Mutating a nanobody against Pseudomonas valyl-tRNA synthetase

The target is valyl-tRNA synthetase from Pseudomonas, possibly just one domain of it: MRNVKITLIALALASGTTVAQGKALREGDRYMCSWGAGTAARAQELKLAGVSLYAARQKIQRYKFDKSWMRMMAMGITEQTYDSPSRLKPTAVRASFYEECVRYKLARK

The starting nanobody, numbered sequentially like the target, is: QVQLQESGGGLVQPGGSLRLSCAASGSISRFNSLGWYRQPPGKQREWVATISDLGDTNYADSVKGRFAISRDNAKNTVYLQMNDLKPEDTAVYYCNAKGWFSSSWGQGTQVTVSS

This is the structural model for those sequences.
Amino acid sequence: MRNVKITLIALALASGTTVAQGKALREGDRYMCSWGAGTAARAQELKLAGVSLYAARQKIQRYKFDKSWMRMMAMGITEQTYDSPSRLKPTAVRASFYEECVRYKLARK
Amino acid sequence: QVQLQESGGGLVQPGGSLRLSCAASGSISRFNSLGWYRQPPGKQREWVATISDLGDTNYADSVKGRFAISRDNAKNTVYLQMNDLKPEDTAVYYCNAKGWFSSSWGQGTQVTVSS
Repeated sequence: MRNVKITLIALALASGTTVAQGKALREGDRYMCSWGAGTAARAQELKLAGVSLYAARQKIQRYKFDKSWMRMMAMGITEQTYDSPSRLKPTAVRASFYEECVRYKLARK
Repeated sequence: QVQLQESGGGLVQPGGSLRLSCAASGSISRFNSLGWYRQPPGKQREWVATISDLGDTNYADSVKGRFAISRDNAKNTVYLQMNDLKPEDTAVYYCNAKGWFSSSWGQGTQVTVSS
């Protein structure tokens, strides 16, 4: 039950940034960060409501994923959410994810 | 990139206590999980304790009631208080900090419980 899936999130993010980038956050990166933040908030809602990890994965897997990396990212986010003992409100989790995502993307220039 | 450095390990008698510290080179408040892991001689690394950003804690059954994890965000430090130490607690202890897009590990500190 160890959470070693955090690597999958990093791998999924790396695949989206193959081109040498300019100075500002790309629109695609902003979209991914916003989408990921929403996924993290939803996973936290399920956790706080007492939904098992197994059931939460099933519910989130039924989302419409336009690209394969989105499914992988969503599963990684869900597993990390449940591995953390955090009881933050979903809105706080959303903000935390978005801020860290933006920081991560900008650090890569 | 946050760097982690463990300290406080050493040789202790059974029934004794040790307090491990994990100093971070930057803010720990942005991580959603801070934890301690250990690797006993000849065994795989195993989870020991986790503390959330709100201070919620979880422990492995083998250490529950004897170990206490805590954090001091102002000092960017995570602690593991280990009481009633047993020979089976002998291991290299590692600090870990997990964010959404990063995972950092310390280099480890040796704890040896021996008469």

All the structures and binding effects described here are computed, not measured.

We begin with Arg30→Lys in the binder's CDR1, and predicted binding is essentially unchanged. Arg30 sits near the target's Arg103, one positive charge beside another. Lysine keeps that charge and the same uneasy pairing, so the starting design remains the running best.

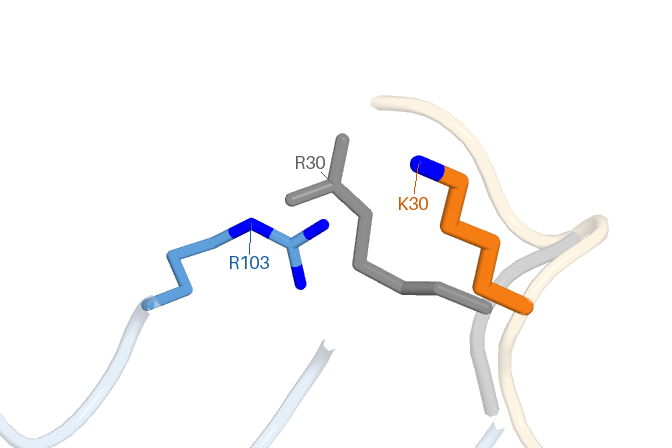
Arg30→Lys near target Arg103, with the old side chain gray, the new one orange and the target's residues blue. Only one of the repeated predictions is pictured each time, with dashes for its possible hydrogen bonds; the text follows the consensus of the predictions, so the two can differ.

Next comes Leu54→Asp in CDR2, and the modelled interface improves. Leucine rested against Arg87 and Leu88 in a target loop. Aspartate lies against Ser86 and Leu88 and hydrogen-bonds to the backbone of Arg87, which suggests that this loop offers polar partners a leucine cannot use.

The pose also shifts. The binder's Lys98 gains a salt bridge to target Asp83, and its Arg30 settles against target Glu100 and Arg103, while its Trp100 and Phe101 lose backbone hydrogen bonds to Glu100. This design becomes the running best.

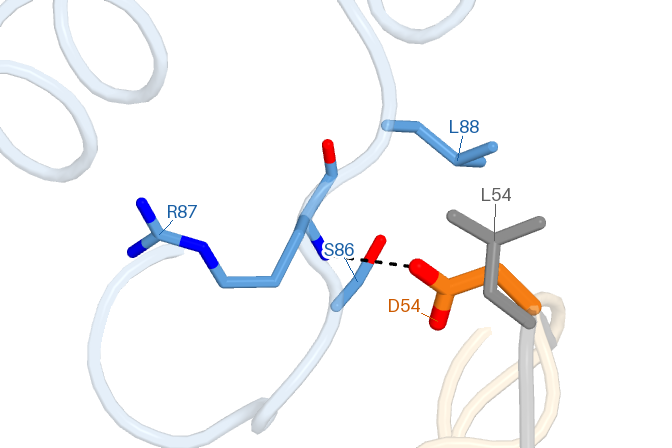
Leu54→Asp beside target Ser86, Arg87 and Leu88.

Now we combine Asn32→Tyr in CDR1 with Gly99→Leu in CDR3, a pair predicted to destabilize the complex severely. Both original residues hydrogen-bonded to target Gln80, glycine through its backbone, and Asn32 also made a backbone hydrogen bond with Ser84. The mutant cannot be placed reliably. Crowding by larger side chains is plausible, but we cannot say which mutation is responsible.

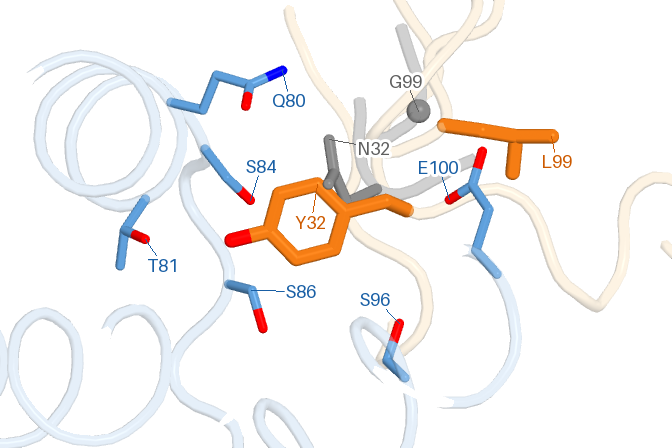
Asn32→Tyr and Gly99→Leu, with target residues including Gln80, Ser84 and Glu100.

With Ser52→Asp in CDR2, predicted binding is sharply reduced. The small serine fits against the target's Pro85 and Ser86, whereas the aspartate design has no dependable pose. Perhaps this spot has too little room for a bigger side chain, particularly a charged one.

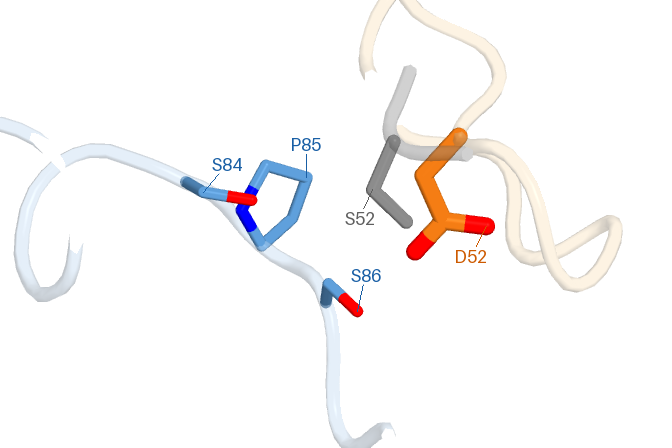
Ser52→Asp next to target Ser84, Pro85 and Ser86.

Asp56→Val, also in CDR2, is expected to enhance affinity greatly. Both side chains lie against target Pro85, but a nonpolar valine probably suits the proline ring better than a carboxylate, which is costly to strip of water. Nearby, the binder's Asp54 adds hydrogen bonds to target Ser86 and the backbone of Leu88. The running best now carries Asp54 and Val56.

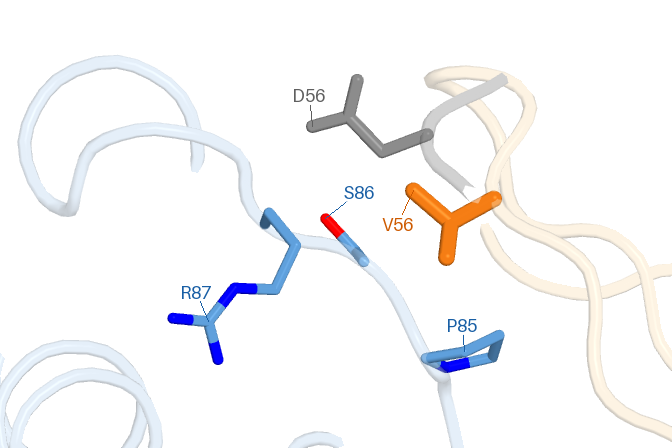
Asp56→Val by target Pro85, Ser86 and Arg87.

The next design pairs Arg30→Gln with Lys98→Gln in CDR3, and the modelled interface deteriorates. Arg30 leaned on target Glu100 and Arg103, while Gln30 only grazes Glu100. Gln98 gives up the salt bridge to Asp83 and merely brushes Gln80. The binder's Asn32 also loses its hydrogen bonds, although Trp100 and Phe101 regain their backbone bonds to the target. This design alone cannot separate the two mutations.

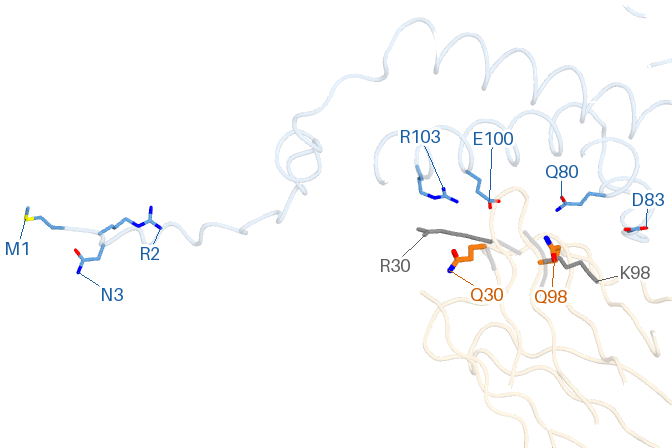
Arg30→Gln and Lys98→Gln, with target residues including Gln80, Asp83, Glu100 and Arg103.

Gly99→Thr leaves predicted binding about where it was. Threonine keeps the backbone hydrogen bond to target Gln80 and adds contact with Glu100. Elsewhere, losses include the Lys98 salt bridge and the bond from Asn32 to target Ser84. Gains and losses may cancel, and we keep glycine.

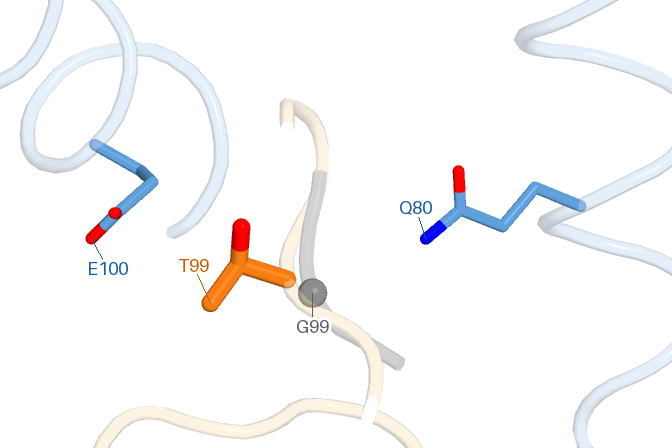
Gly99→Thr with target Gln80 and Glu100.

Asp54→Trp, together with Trp100→Tyr in CDR3, is predicted to diminish binding drastically. Asp54 was hydrogen-bonded along the target loop from Ser86 to Leu88. Trp100 covered a largely hydrophobic helical patch, including Ala40, Ile77, Val93 and Phe97, and hydrogen-bonded to Ser96. With both sites altered, no convincing pose emerges, and either mutation could be at fault.

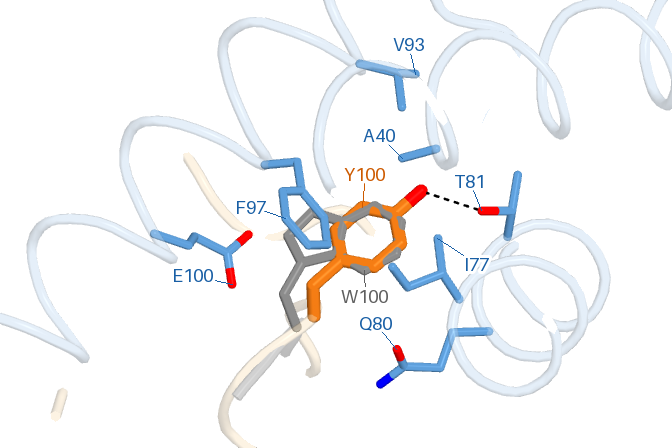
Trp100→Tyr in this double mutant, among target residues including Ala40, Ile77, Val93 and Phe97.

Taking Arg30→Gln by itself, we find predicted binding practically unchanged. Glutamine again makes only glancing contact with target Glu100, but the like-charge pairing with Arg103 is gone, and the binder's Trp100 and Phe101 recover their backbone bonds. We keep arginine.

This result points to Lys98→Gln as the likely source of the earlier double mutant's decline. The salt bridge may not be the whole reason, since the Thr99 design lost it without an overall cost.

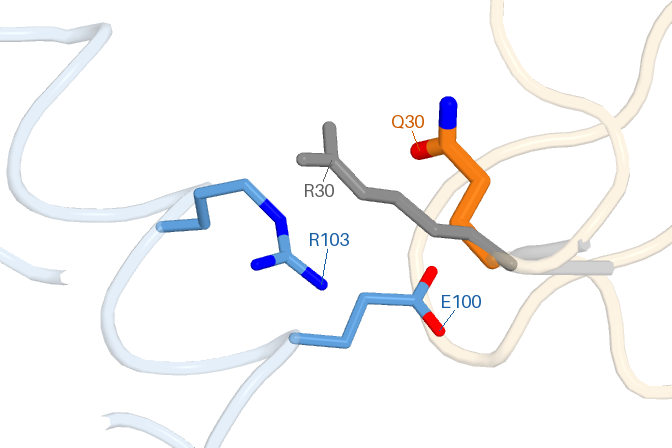
Arg30→Gln near target Glu100 and Arg103.

Now Asp53→Lys in CDR2 accompanies Trp100→Tyr, and the modelled interface neither improves nor deteriorates appreciably. Asp53 hardly reached target Ser86 and Leu88, whereas Lys53 hydrogen-bonds to Ser96. Tyr100 loses Val93 and Ser96 but still covers Ala40, Ile77 and Phe97, and it hydrogen-bonds to Thr81 and, through backbone, to Gln80 and Glu100.

So another aromatic ring can serve here, at least alongside Lys53. That casts suspicion on Trp54 in the previous tyrosine design. Neither mutation is carried forward.

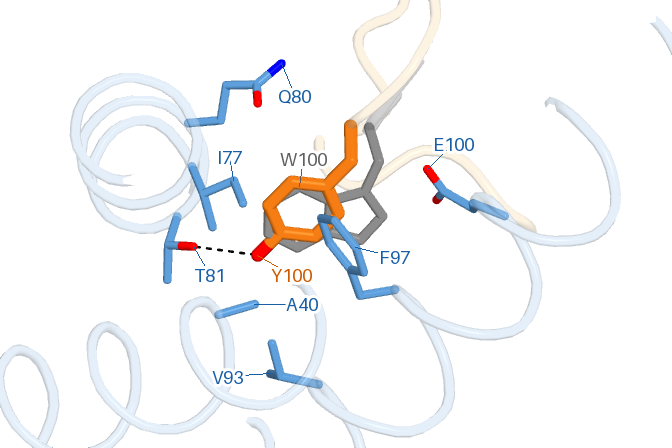
Trp100→Tyr in the Lys53 design, with target residues including Ile77, Gln80, Thr81 and Phe97.

Ser52→Asn is expected to reduce affinity substantially. Asparagine still touches target Pro85 but loses Ser86, and the pose moves. The binder's Asp53 gains contacts with the loop, but Thr50 leaves Pro85, Asp54 loses its bond to Ser86, and Asn32 loses its bond to Ser84. Because neutral asparagine fares poorly just as aspartate did, size seems a better explanation than charge alone.

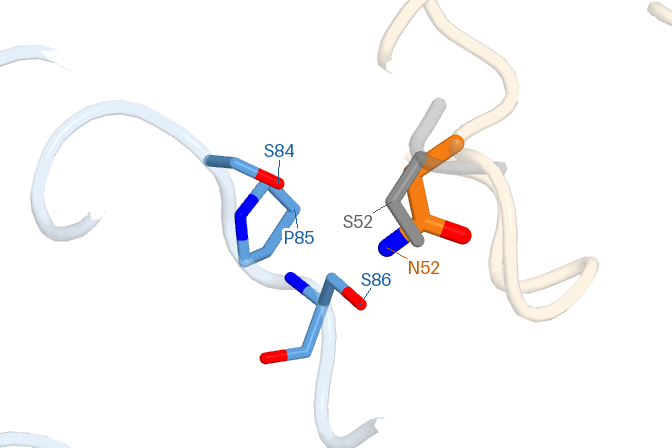
Ser52→Asn beside target Ser84, Pro85 and Ser86.

For Asn32→Val, predicted binding holds steady. Valine gives up asparagine's hydrogen bonds to target Gln80 and Ser84, and only skims Ser84. The contacts do not explain why this costs so little, though those bonds are evidently dispensable in the model. The running best stays as it is.

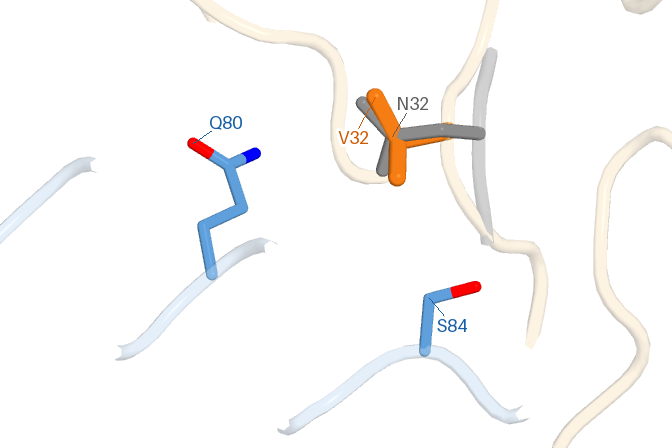
Asn32→Val with target Gln80 and Ser84.

Asn32→Ile, combined with Ser102→Arg in CDR3, is predicted to stabilize the complex. Isoleucine trades the hydrogen bond to target Gln80 for packing against it, and retains the backbone bond to Ser84. Arg102 lightly touches target Tyr104, where serine had no lasting contact, and the binder's Trp100 gains a backbone hydrogen bond to Gln80. Isoleucine may fill space that valine cannot reach, but neither mutation is tested alone, so the credit is shared. Both join the running best.

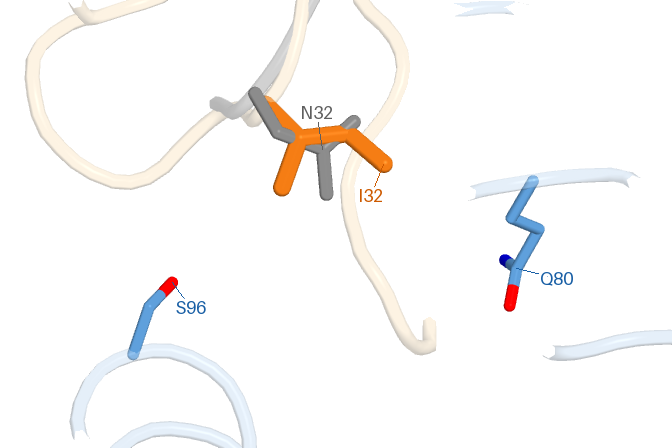
Asn32→Ile in this double mutant, with target Gln80 and Ser96.

With Asp54→Leu, the modelled interface deteriorates dramatically. Leucine's side chain cannot reproduce aspartate's hydrogen bonds to target Ser86 and the backbone of Arg87 and Leu88, and no reliable pose is found. The starting design did accommodate leucine, so the later designs may have come to depend on this polar anchor. We keep aspartate.

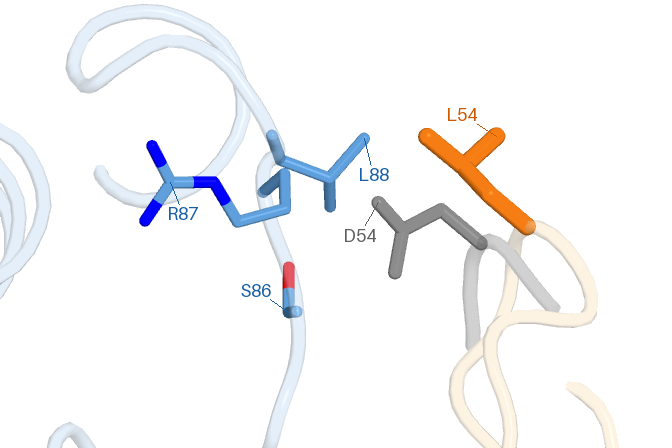
Asp54→Leu laid onto the earlier design's pose, with target Ser86, Arg87 and Leu88.

Then we try Val56→Phe with Trp100→Val, and predicted binding is heavily reduced. The model gives no trustworthy placement. Phenylalanine may be too bulky where valine met target Pro85, and valine may be too small to replace tryptophan across Ala40, Val93 and Phe97. We cannot apportion the loss between them.

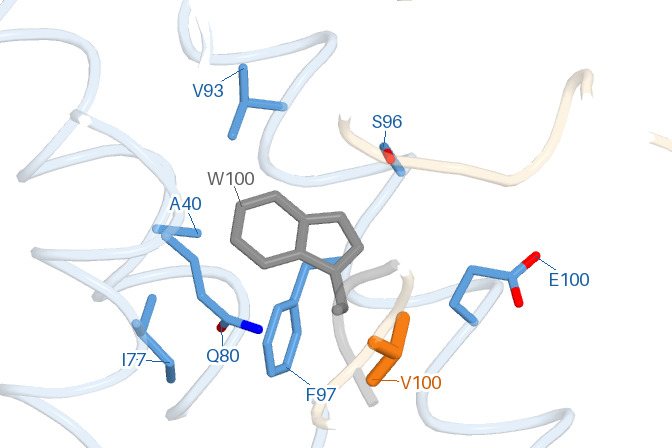
Trp100→Val laid onto the earlier design's pose, among target residues including Ala40, Val93, Ser96 and Phe97.

Ser33→Tyr in CDR1, paired with Lys98→Ile, is predicted to destabilize the complex profoundly. In the running best, Ser33 only brushes target Ser84, and Lys98 only brushes Asp83. Such faint contacts do not explain why the mutant lacks a credible pose. A bulky tyrosine might crowd the loop, or lysine's charge might matter near Asp83.

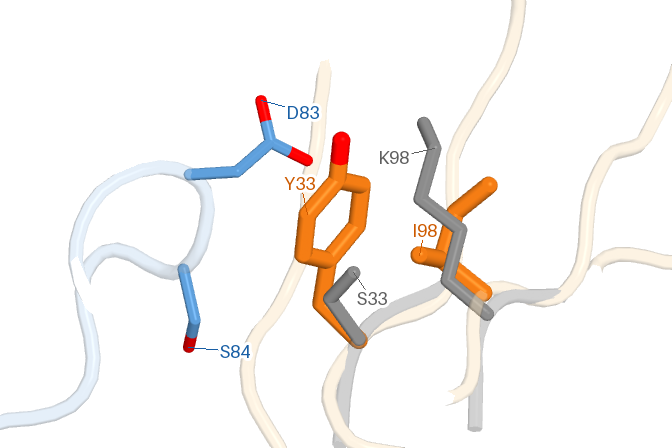
Ser33→Tyr and Lys98→Ile laid onto the earlier design's pose, with target Asp83 and Ser84.

The best design overall therefore carries Asn32→Ile, Leu54→Asp, Asp56→Val and Ser102→Arg. Its interface is modelled with confidence, and its predicted binding is greatly improved over the start.

Its sequence is: QVQLQESGGGLVQPGGSLRLSCAASGSISRFISLGWYRQPPGKQREWVATISDDGVTNYADSVKGRFAISRDNAKNTVYLQMNDLKPEDTAVYYCNAKGWFRSSWGQGTQVTVSS

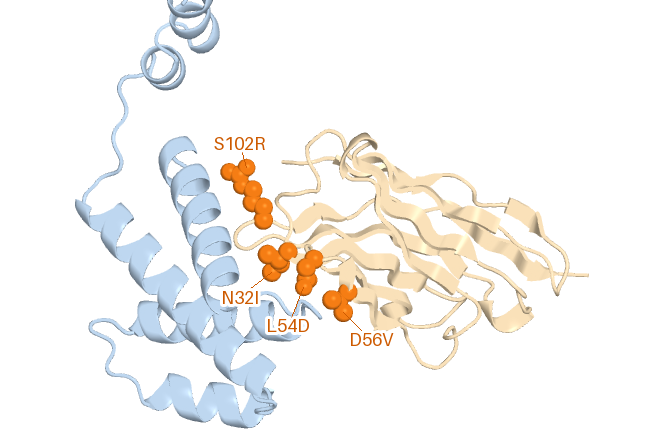
The whole final complex, with the target pale blue, the binder pale orange and the side chains that differ from the start as orange spheres.

So what does this target want? Along its loop from Ser84 to Leu88, the predictions favor a closely fitted CDR2: a small serine at binder position 52, an aspartate at 54 to accept hydrogen bonds, and a compact nonpolar valine at 56, which joins Thr50 against target Pro85. On the target's helices, they favor aromatic rings from CDR3, with Trp100 over Ala40, Val93 and Phe97, and the never-mutated Phe101 against Phe97, Cys101 and Tyr104. Between these regions, they favor Ile32 against target Gln80, with the caveat that it arrives together with Arg102.

Binder positions 30 and 99 tolerate modest substitutions without a predicted gain. The predictions argue against enlarging Ser52, putting a hydrophobic residue at 54 and, less firmly, replacing Lys98. Bulky residues at 32, 33, 56 or 99 and a small one at 100 also call for caution, though that evidence comes only from double mutants.